The target is a DUF35 domain-containing protein from Burkholderiales.

Target sequence: MTANDGETQEWQKCAHCGRAIPAMPRYPRAICDVCCALLTDASGRRVAFVNEDAFGGLTGFYVGTEPPEPYLLHECFIGAAVFHAQEGRFGGVVVQADLP

Starting antibody Fv, numbered sequentially along each chain: VH: DVQLVESGGGLVQPGGSRKLSCAASGFTFSDYDMHWVRQAPEKGLEWVAYILFTGSEKYYADTVKGRFTISRDNPKNTLFLQMTSLRSEDTAMYYCARENEDERYDDDWLDVWGAGTTVTVSS VL: DIQLTQSPASLAVSLGQRVTISCRASESLGSLNIYKLQWYQQKPGQPPKLLIYAASNLESGVPARFSGSGSGTDFSLNIHPVEEDDIAMYFCQQSKRGTETFGGGTKLEIK

Modelled complex:
Amino acid sequence: MTANDGETQEWQKCAHCGRAIPAMPRYPRAICDVCCALLTDASGRRVAFVNEDAFGGLTGFYVGTEPPEPYLLHECFIGAAVFHAQEGRFGGVVVQADLP
Amino acid sequence: DVQLVESGGGLVQPGGSRKLSCAASGFTFSDYDMHWVRQAPEKGLEWVAYILFTGSEKYYADTVKGRFTISRDNPKNTLFLQMTSLRSEDTAMYYCARENEDERYDDDWLDVWGAGTTVTVSS
Amino acid sequence: DIQLTQSPASLAVSLGQRVTISCRASESLGSLNIYKLQWYQQKPGQPPKLLIYAASNLESGVPARFSGSGSGTDFSLNIHPVEEDDIAMYFCQQSKRGTETFGGGTKLEIK
């Protein structure tokens, strides 16, 4: 083997569980996909977020509802911990822990 | 006081190159995303480029992609715009601008602007 | 790219009147009640100055006679009462998704 292309993967920790995730300097408090699967509204109902390009943004819904019941807030929870869902600057879903 | 000062403008021939500088002071430069915005004579504002506070991510308007390069030297508190293959339509006042840092919202409004530096591409 | 259409392109009003400047986007500028739409003022010979961020939030130090409103694709800047110091160009700007674009501008004059 010849050339080393010199790529390195930078890592950060999930802001909730501490699992290693790829570094996102713009989103230093991002949480991992496992923690995203635990998100709830304020009352403890499970919620999830997707990016839907047709309407230019983040769409939230209650998990397990048919048809999907919309969740219209970006604030979300794991127990007492507070997070905010947002559209990533260049698309996708990012959930961050609130600043202390 | 928070200040941005552009320099490096001037007259250049079509196809030529020019490197603009923006000196920052009065704030922790390495904490802020930065932008270049231009304004052709008697025209509106056109966003040109963006750079993340670390320098690791960069984005460009389609009109300049492949010709312009944004960069930063955080130890020297300086933002740069390297322009190549200049065209007459690149003639404008070039502003550097600081993106706001607000923990409630994604940081993407421009709260501090420099006075600008003019680039003139003669035909 | 998201196109922003401002109207009117120019207007002249008397001191003390209300001004409404419109900005329409080619697609929605946000969701969950957060809209990535800003308003800037540019006086002659000066760089732009931020007035309103996220559709309706007044930047620190901006007089309360400025206000922003709107959602989805339709946004407005209101000035009431108009004062002599308000002679300027006004630009809307979207900051959704990667690229930022500005409206074409609105020139405000006092008659």

All structures, and all judgments of whether an edit strengthens, weakens or preserves binding, are computed rather than measured.

Q: VH Phe53 rests against target Pro25, and VH Asp107 makes a backbone hydrogen bond to target Arg26. How should a variant with VH Phe53→Leu and VH Asp107→Pro rank against the starting design?

A: About level in predicted binding, so the start remains the running best. Both new residues only graze the target, and VL Arg97 loses its salt bridge to target Asp53. VH Thr54 now meets target Pro25, perhaps compensating.

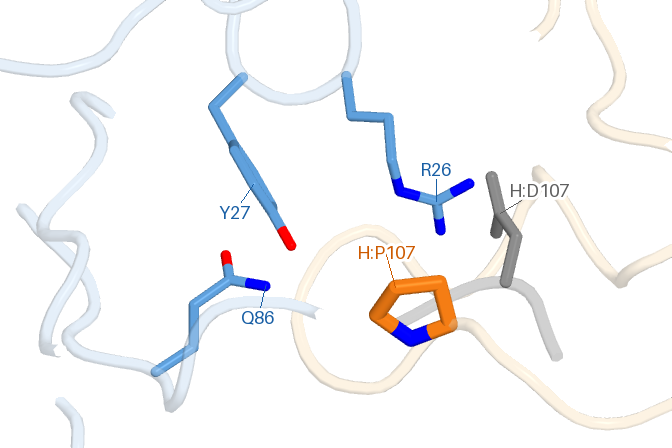
VH Asp107→Pro near target Arg26, Tyr27 and Gln86, with the old side chain gray, the new one orange and target residues blue. Only one of the repeated predictions is pictured each time, with dashes for its possible hydrogen bonds; the description keeps to bonds found in a majority of the models.

Q: What does VH Phe53→Leu alone, replacing the ring against target Pro25, do to affinity?

A: Predicted affinity is essentially unchanged, and the edit is dropped. VH Leu53 and VH Thr54 both lie against target Pro25, suggesting that this nonpolar contact needs no aromatic ring.

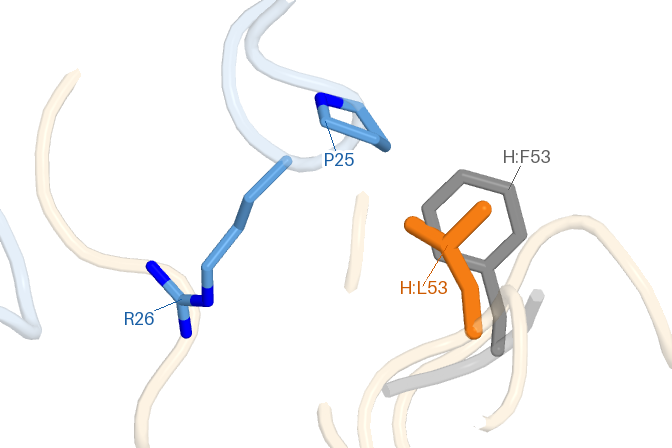
VH Phe53→Leu near target Pro25 and Arg26.

Q: VL Glu100 forms a salt bridge with target Arg89. Does binding survive VL Glu100→Asp intact?

A: Yes, by prediction, though the edit is not kept. Aspartate offers the same charge with less reach, but the modelled pose is too uncertain to show whether the bridge persists.

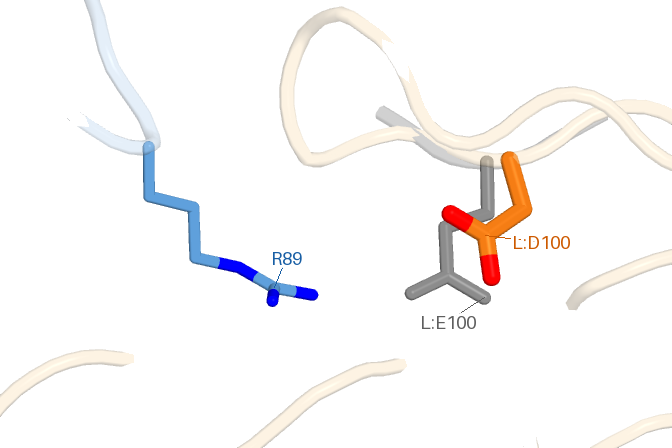
VL Glu100→Asp with target Arg89.

Q: VH Tyr50 hydrogen-bonds to target Arg26 and leans on target Arg89, VH Tyr59 lies against target Phe90, and VL Ser28 grazes target Phe55. Is a variant with VH Tyr50→Phe, VH Tyr59→Thr and VL Ser28→Thr a weaker or stronger partner?

A: Apparently neither, in the prediction, and the running best stands. The variant gives up a hydroxyl at VH 50 and a whole ring at VH 59, but without a reliable pose the tie goes unexplained.

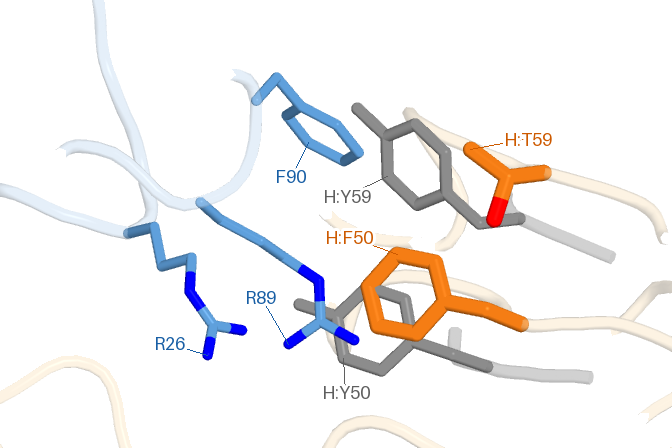
VH Tyr50→Phe and VH Tyr59→Thr with target Arg26, Arg89 and Phe90.

Q: VL Ile34 touches target His74, and VL Lys96 lies against target Glu87. How should VL Ile34→Val with VL Lys96→Arg rank against the running best?

A: Above it in predicted binding, and both edits carry forward. VL Val34 keeps the histidine contact, while VL Arg96 forms a salt bridge with target Glu87. VH Asp106 also gains a hydrogen bond to target Tyr27. Arginine's broad charged tip may engage the carboxylate better than lysine does, although neither edit is isolated.

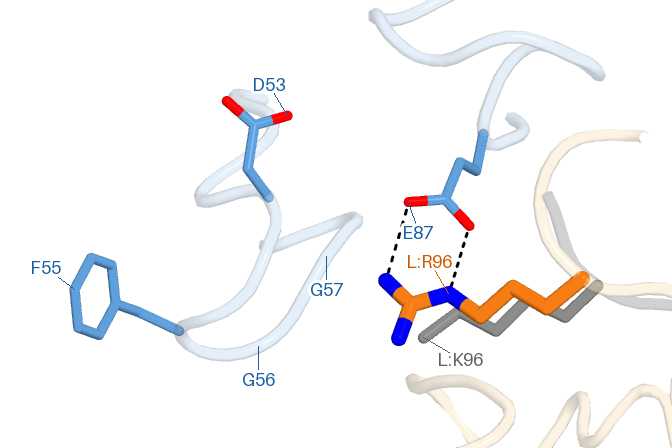
VL Lys96→Arg near target Asp53, Gly56 and Glu87.

Q: VL Leu32 nestles against target Leu58, Leu72 and His74, with a backbone hydrogen bond to the last, and VL Arg96 pairs with target Glu87. What do VL Leu32→Val and VL Arg96→Leu do to affinity?

A: They lower predicted affinity sharply and are discarded. No dependable pose emerges. Leucine cannot form a salt bridge, and the shorter valine may underfill the nonpolar patch, so either could be responsible.

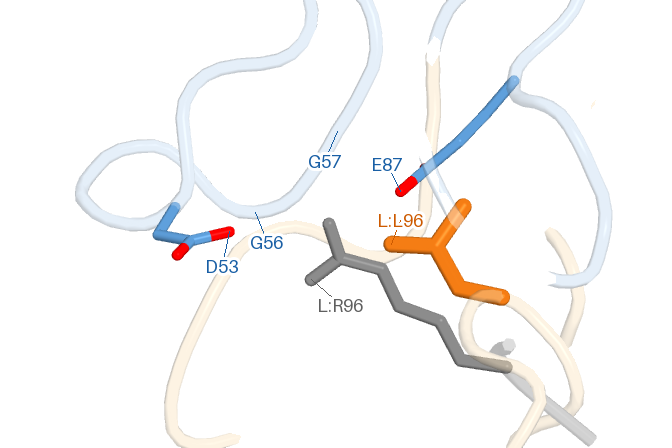
VL Arg96→Leu with target Asp53, Gly56 and Glu87.

Q: VH Glu101 has no steady contact with the target. Does binding survive VH Glu101→Phe intact?

A: Yes, and it is predicted to improve, making this the running best. The ring only brushes target Arg26, but VH Glu103 gains a backbone hydrogen bond to target Gln86, and VH Arg104 settles against target His84. The benefit may be indirect, through the shape of CDR-H3 or the removal of a charge from this acidic loop.

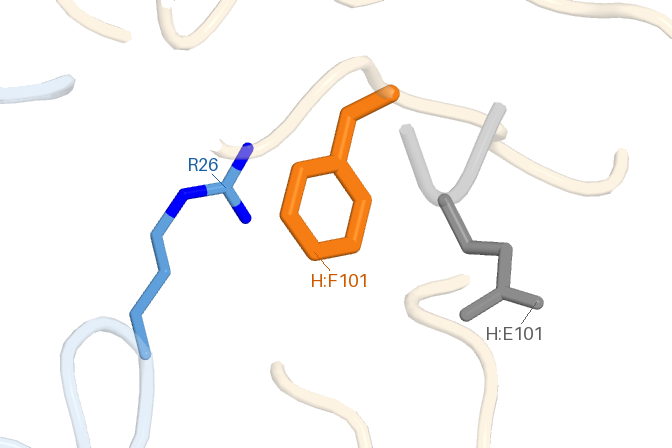
VH Glu101→Phe near target Arg26.

Q: VH Arg104 lies against target His84, while VL Arg96 pairs with target Glu87 and hydrogen-bonds to the backbone of target Gly56. Is a variant with VH Arg104→Met and VL Arg96→Lys a weaker or stronger partner?

A: Weaker, the prediction says, so neither edit stays. VH Met104 preserves the histidine contact, whereas VL Lys96 makes neither of the arginine's bonds. That points to VL 96, where positive charge alone seems insufficient, though the methionine may contribute.

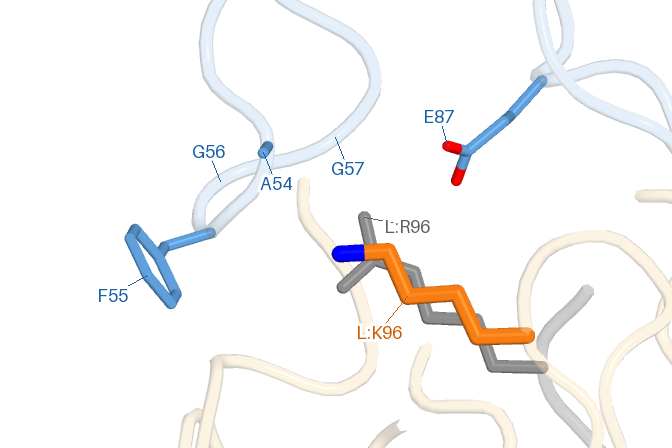
VL Arg96→Lys near target Gly56, Gly57 and Glu87.

Q: VL Ser31 hydrogen-bonds to the backbone of target Leu58, and VL Arg96 holds target Gly56 and Glu87. How should VL Ser31→Gly with VL Arg96→Ser rank against the running best?

A: Below it in predicted binding, and the pair is dropped. VL Gly31 loses the hydrogen bond, and VL Ser96 has no steady target contact. VL Lys36 takes up a salt bridge with target Glu87, but VL Arg97 loses its own. Serine is probably too short to stand in for arginine.

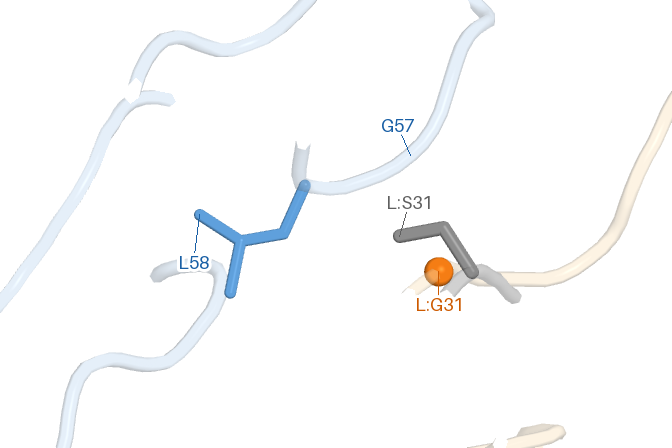
VL Ser31→Gly near target Gly57 and Leu58.

Q: VH Phe53 touches target Pro25, VH Asp108 pairs with target Arg89, and VL Ser31 bonds to the backbone of target Leu58. What do VH Phe53→His, VH Asp108→Val and VL Ser31→Gly do to affinity?

A: They leave predicted affinity about the same and are not kept. VH His53 and VH Val108 still touch their partners, though the salt bridge is gone. VL Gly31 gives up its hydrogen bond, but VL Ser28 gains one to the backbone of target Gly56, and VL Leu32 reaches target Phe49. These trades may cancel, which suggests that the previous variant suffered mainly from losing VL Arg96.

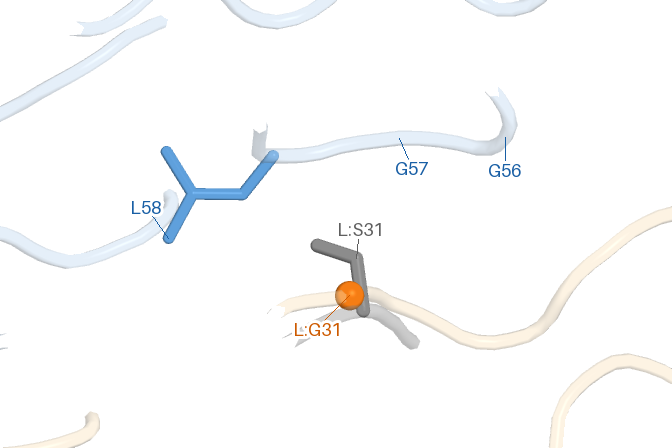
VL Ser31→Gly near target Gly56, Gly57 and Leu58.

Q: VH Asp106 pairs with target Arg26 and hydrogen-bonds to target Tyr27 and the Arg89 backbone. VL Ser31 bonds to the backbone of target Leu58, and VL Arg97 to target Glu87 and the Arg89 backbone. Does binding survive VH Asp106→Gly, VL Ser31→Gly and VL Arg97→Gly intact?

A: Yes, and the prediction improves, so all three join the running best. The glycines barely reach the target, but VH Asp108 picks up the salt bridge to target Arg26, and the VL Ser28 and VL Leu32 contacts seen in the previous variant return. Extra room and flexibility may let neighbors fit better, though no single edit can be credited.

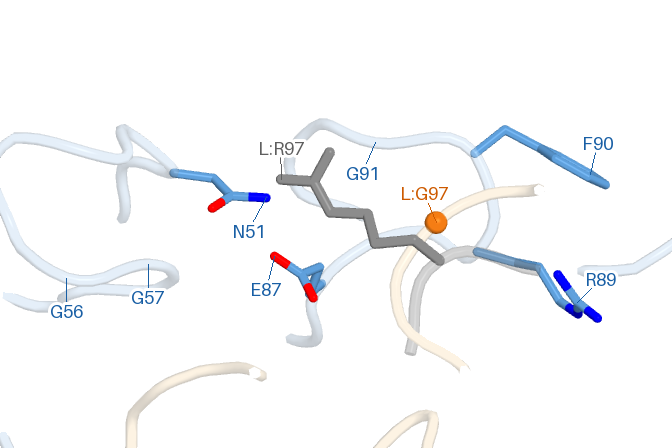
VL Arg97→Gly near target Asn51, Glu87 and Arg89.

Q: VH Ser56 and VH Asp107 have no steady target contact, while VH Asp108 pairs with target Arg26 and Arg89. Is a variant with VH Ser56→Thr, VH Asp107→Ala and VH Asp108→Val a weaker or stronger partner?

A: Stronger, by prediction, and it becomes the running best. VH Thr56 and VH Ala107 stay off the target, and VH Val108 rests against target Arg89. VH Leu52 meets target Arg26, and VL Lys36 pairs with target Glu87. Since VH Glu99 also serves both arginines, the aspartates may have been surplus charge, costly to strip of water.

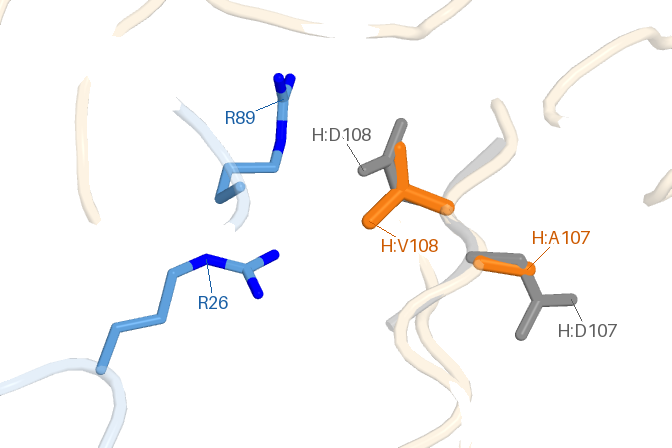
VH Asp108→Val and VH Asp107→Ala near target Arg26 and Arg89.

Q: VH Leu52 touches target Arg26, VH Val108 touches target Arg89, and VL Gly31 skims target Gly56, Leu58 and His74. How should VH Leu52→Trp, VH Val108→Ile and VL Gly31→Thr together rank against the running best?

A: Far below it in predicted binding, so none is kept. VH Trp52 leaves target Arg26 for Phe90, while VH Ile108 holds its contact. VL Thr31 hydrogen-bonds to the backbone of target Leu58, but VL Ser28 and VL Leu32 lose their bonds to that stretch. Added bulk may disturb the fit at either site.

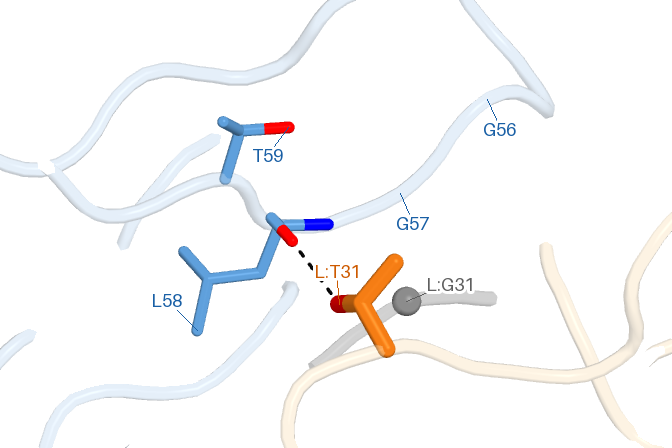
VL Gly31→Thr near target Gly56, Gly57, Leu58 and Thr59.

Q: VH Phe53 covers target Pro25 and Arg26, VH Glu99 pairs with target Arg26 and Arg89, and VL Ser28 hydrogen-bonds to the backbone of target Gly56. What do VH Phe53→Tyr, VH Glu99→Met and VL Ser28→Pro do to affinity?

A: Predicted affinity falls steeply, and the running best stands. VH Tyr53 adds a hydrogen bond to the backbone of target Pro25, but VH Met99 forms no salt bridges and VL Pro28 no hydrogen bond. Removing the acid shared by both arginines is a likely cause, though proline may also distort CDR-L1.

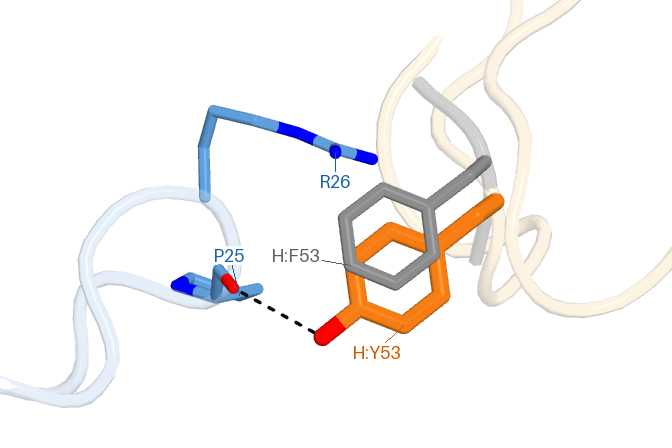
VH Phe53→Tyr near target Pro25 and Arg26.

Q: VH Arg104 touches target His84 and pairs with target Asp98. VH Val108 rests on target Arg89, whose backbone bonds to VL Gly97. Does binding survive VH Arg104→Tyr, VH Val108→Asp and VL Gly97→Arg intact?

A: Yes, it is predicted to hold about steady, and the edits are left behind. VH Tyr104 lies against target His84 and Asp98 and hydrogen-bonds to the Leu99 backbone. VH Asp108 pairs with target Arg89, and VL Arg97 with target Asp53. These exchanges may simply balance the lost salt bridge and the cost of burying new charges.

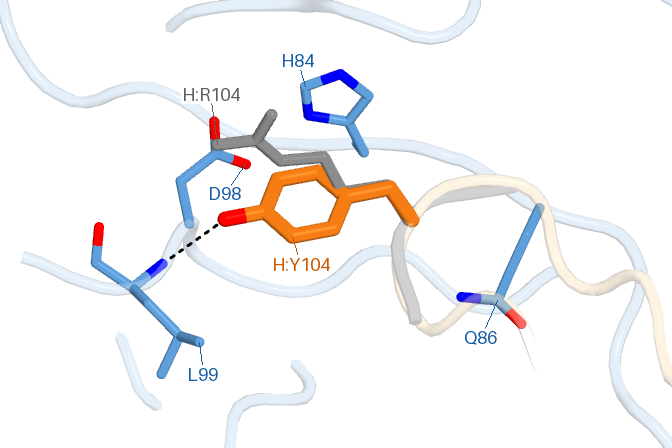
VH Arg104→Tyr near target His84, Asp98 and Leu99.

Q: VH Tyr105 lies against target His74 and His84, while VL Gly30 and VL Gly31 skim the target around Gly56 and Leu58. Is a variant with VH Tyr105→Gln, VL Gly30→Asn and VL Gly31→Gln a weaker or stronger partner?

A: Much weaker, according to the prediction, and it is discarded. VH Gln105 keeps only target His74, and VL Asn30 has no steady contact. VL Gln31 hydrogen-bonds to target His74 and Glu87, but VL Ser28 and VL Leu32 again lose their bonds to target Gly56 and Leu58. Losing the ring, crowding CDR-L1 or both could explain the drop.

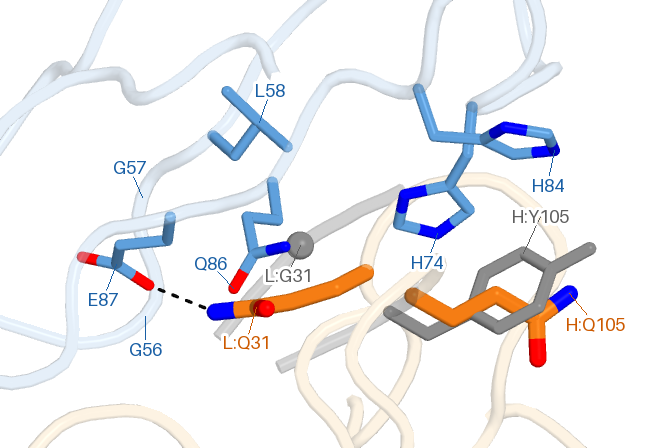
VL Gly31→Gln and VH Tyr105→Gln near target Leu58, His74, His84 and Glu87.

Q: VL Gly31 grazes target Gly56, Leu58 and His74, and VL Gly97 bonds to the backbone of target Arg89. How should VL Gly31→Ser with VL Gly97→Arg rank against the running best?

A: Level with it in predicted binding, so nothing changes. VL Ser31 regains its hydrogen bond to the backbone of target Leu58, VL Ser28 loses its bond to target Gly56, and VL Arg97 only brushes the target. Neither glycine seems essential, hinting that VH Asp106→Gly mattered in their shared gain, although it is never tested alone.

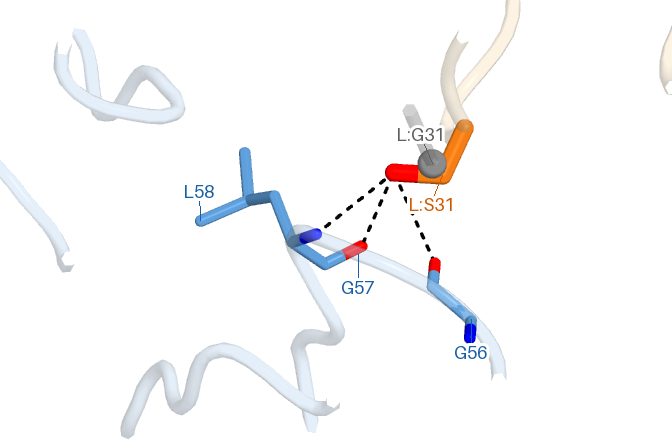
VL Gly31→Ser near target Gly56, Gly57 and Leu58.

The overall best design carries VH Ser56→Thr, Glu101→Phe, Asp106→Gly, Asp107→Ala and Asp108→Val, with VL Ser31→Gly, Ile34→Val, Lys96→Arg and Arg97→Gly. It is predicted to bind far better than the start, with a confidently modelled interface.

Final sequence: VH: DVQLVESGGGLVQPGGSRKLSCAASGFTFSDYDMHWVRQAPEKGLEWVAYILFTGTEKYYADTVKGRFTISRDNPKNTLFLQMTSLRSEDTAMYYCARENFDERYGAVWLDVWGAGTTVTVSS VL: DIQLTQSPASLAVSLGQRVTISCRASESLGGLNVYKLQWYQQKPGQPPKLLIYAASNLESGVPARFSGSGSGTDFSLNIHPVEEDDIAMYFCQQSRGGTETFGGGTKLEIK

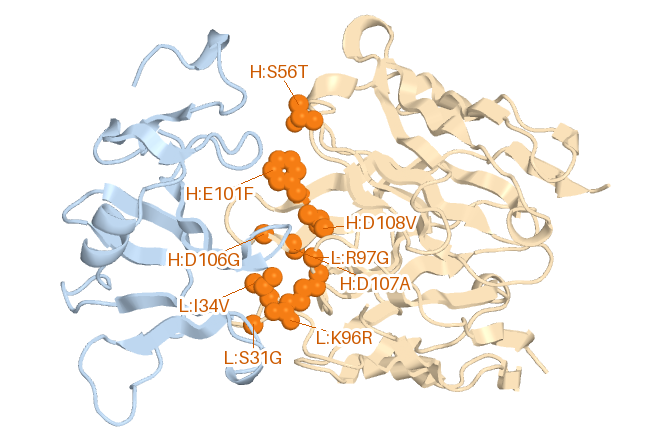
The final complex, with the target pale blue, the binder pale orange and side chains that differ from the start as orange spheres.

The predictions favor well-placed charges over abundant ones, with the caution that most edits come in groups. Target Arg26 and Arg89 are met by acids at VH 33, VH 99 and VL 100, while VH 106 to 108 can be small and neutral. Target Asn51, Asp53 and Glu87 are best served by arginine at VL 96, since every variant replacing it falls behind.

Nonpolar and aromatic contacts complete the modelled interface. VL Leu32 sits against target Phe49, Leu58, Leu72 and His74, VH Tyr105 spans target His74 and His84, and VH Tyr50 and Tyr59 meet target Phe90. Phenylalanine is favored over glutamate at VH 101, whereas VH 53, against target Pro25, accepts phenylalanine, leucine or histidine.

The predictions favor keeping CDR-L1 compact beside target Gly56 to Leu58, with glycine at VL 30 and glycine or serine at VL 31. They caution against larger residues there, proline at VL 28, tryptophan at VH 52, and giving up VL Leu32, VH Glu99 or VH Tyr105, as each appears in a variant with a large predicted loss.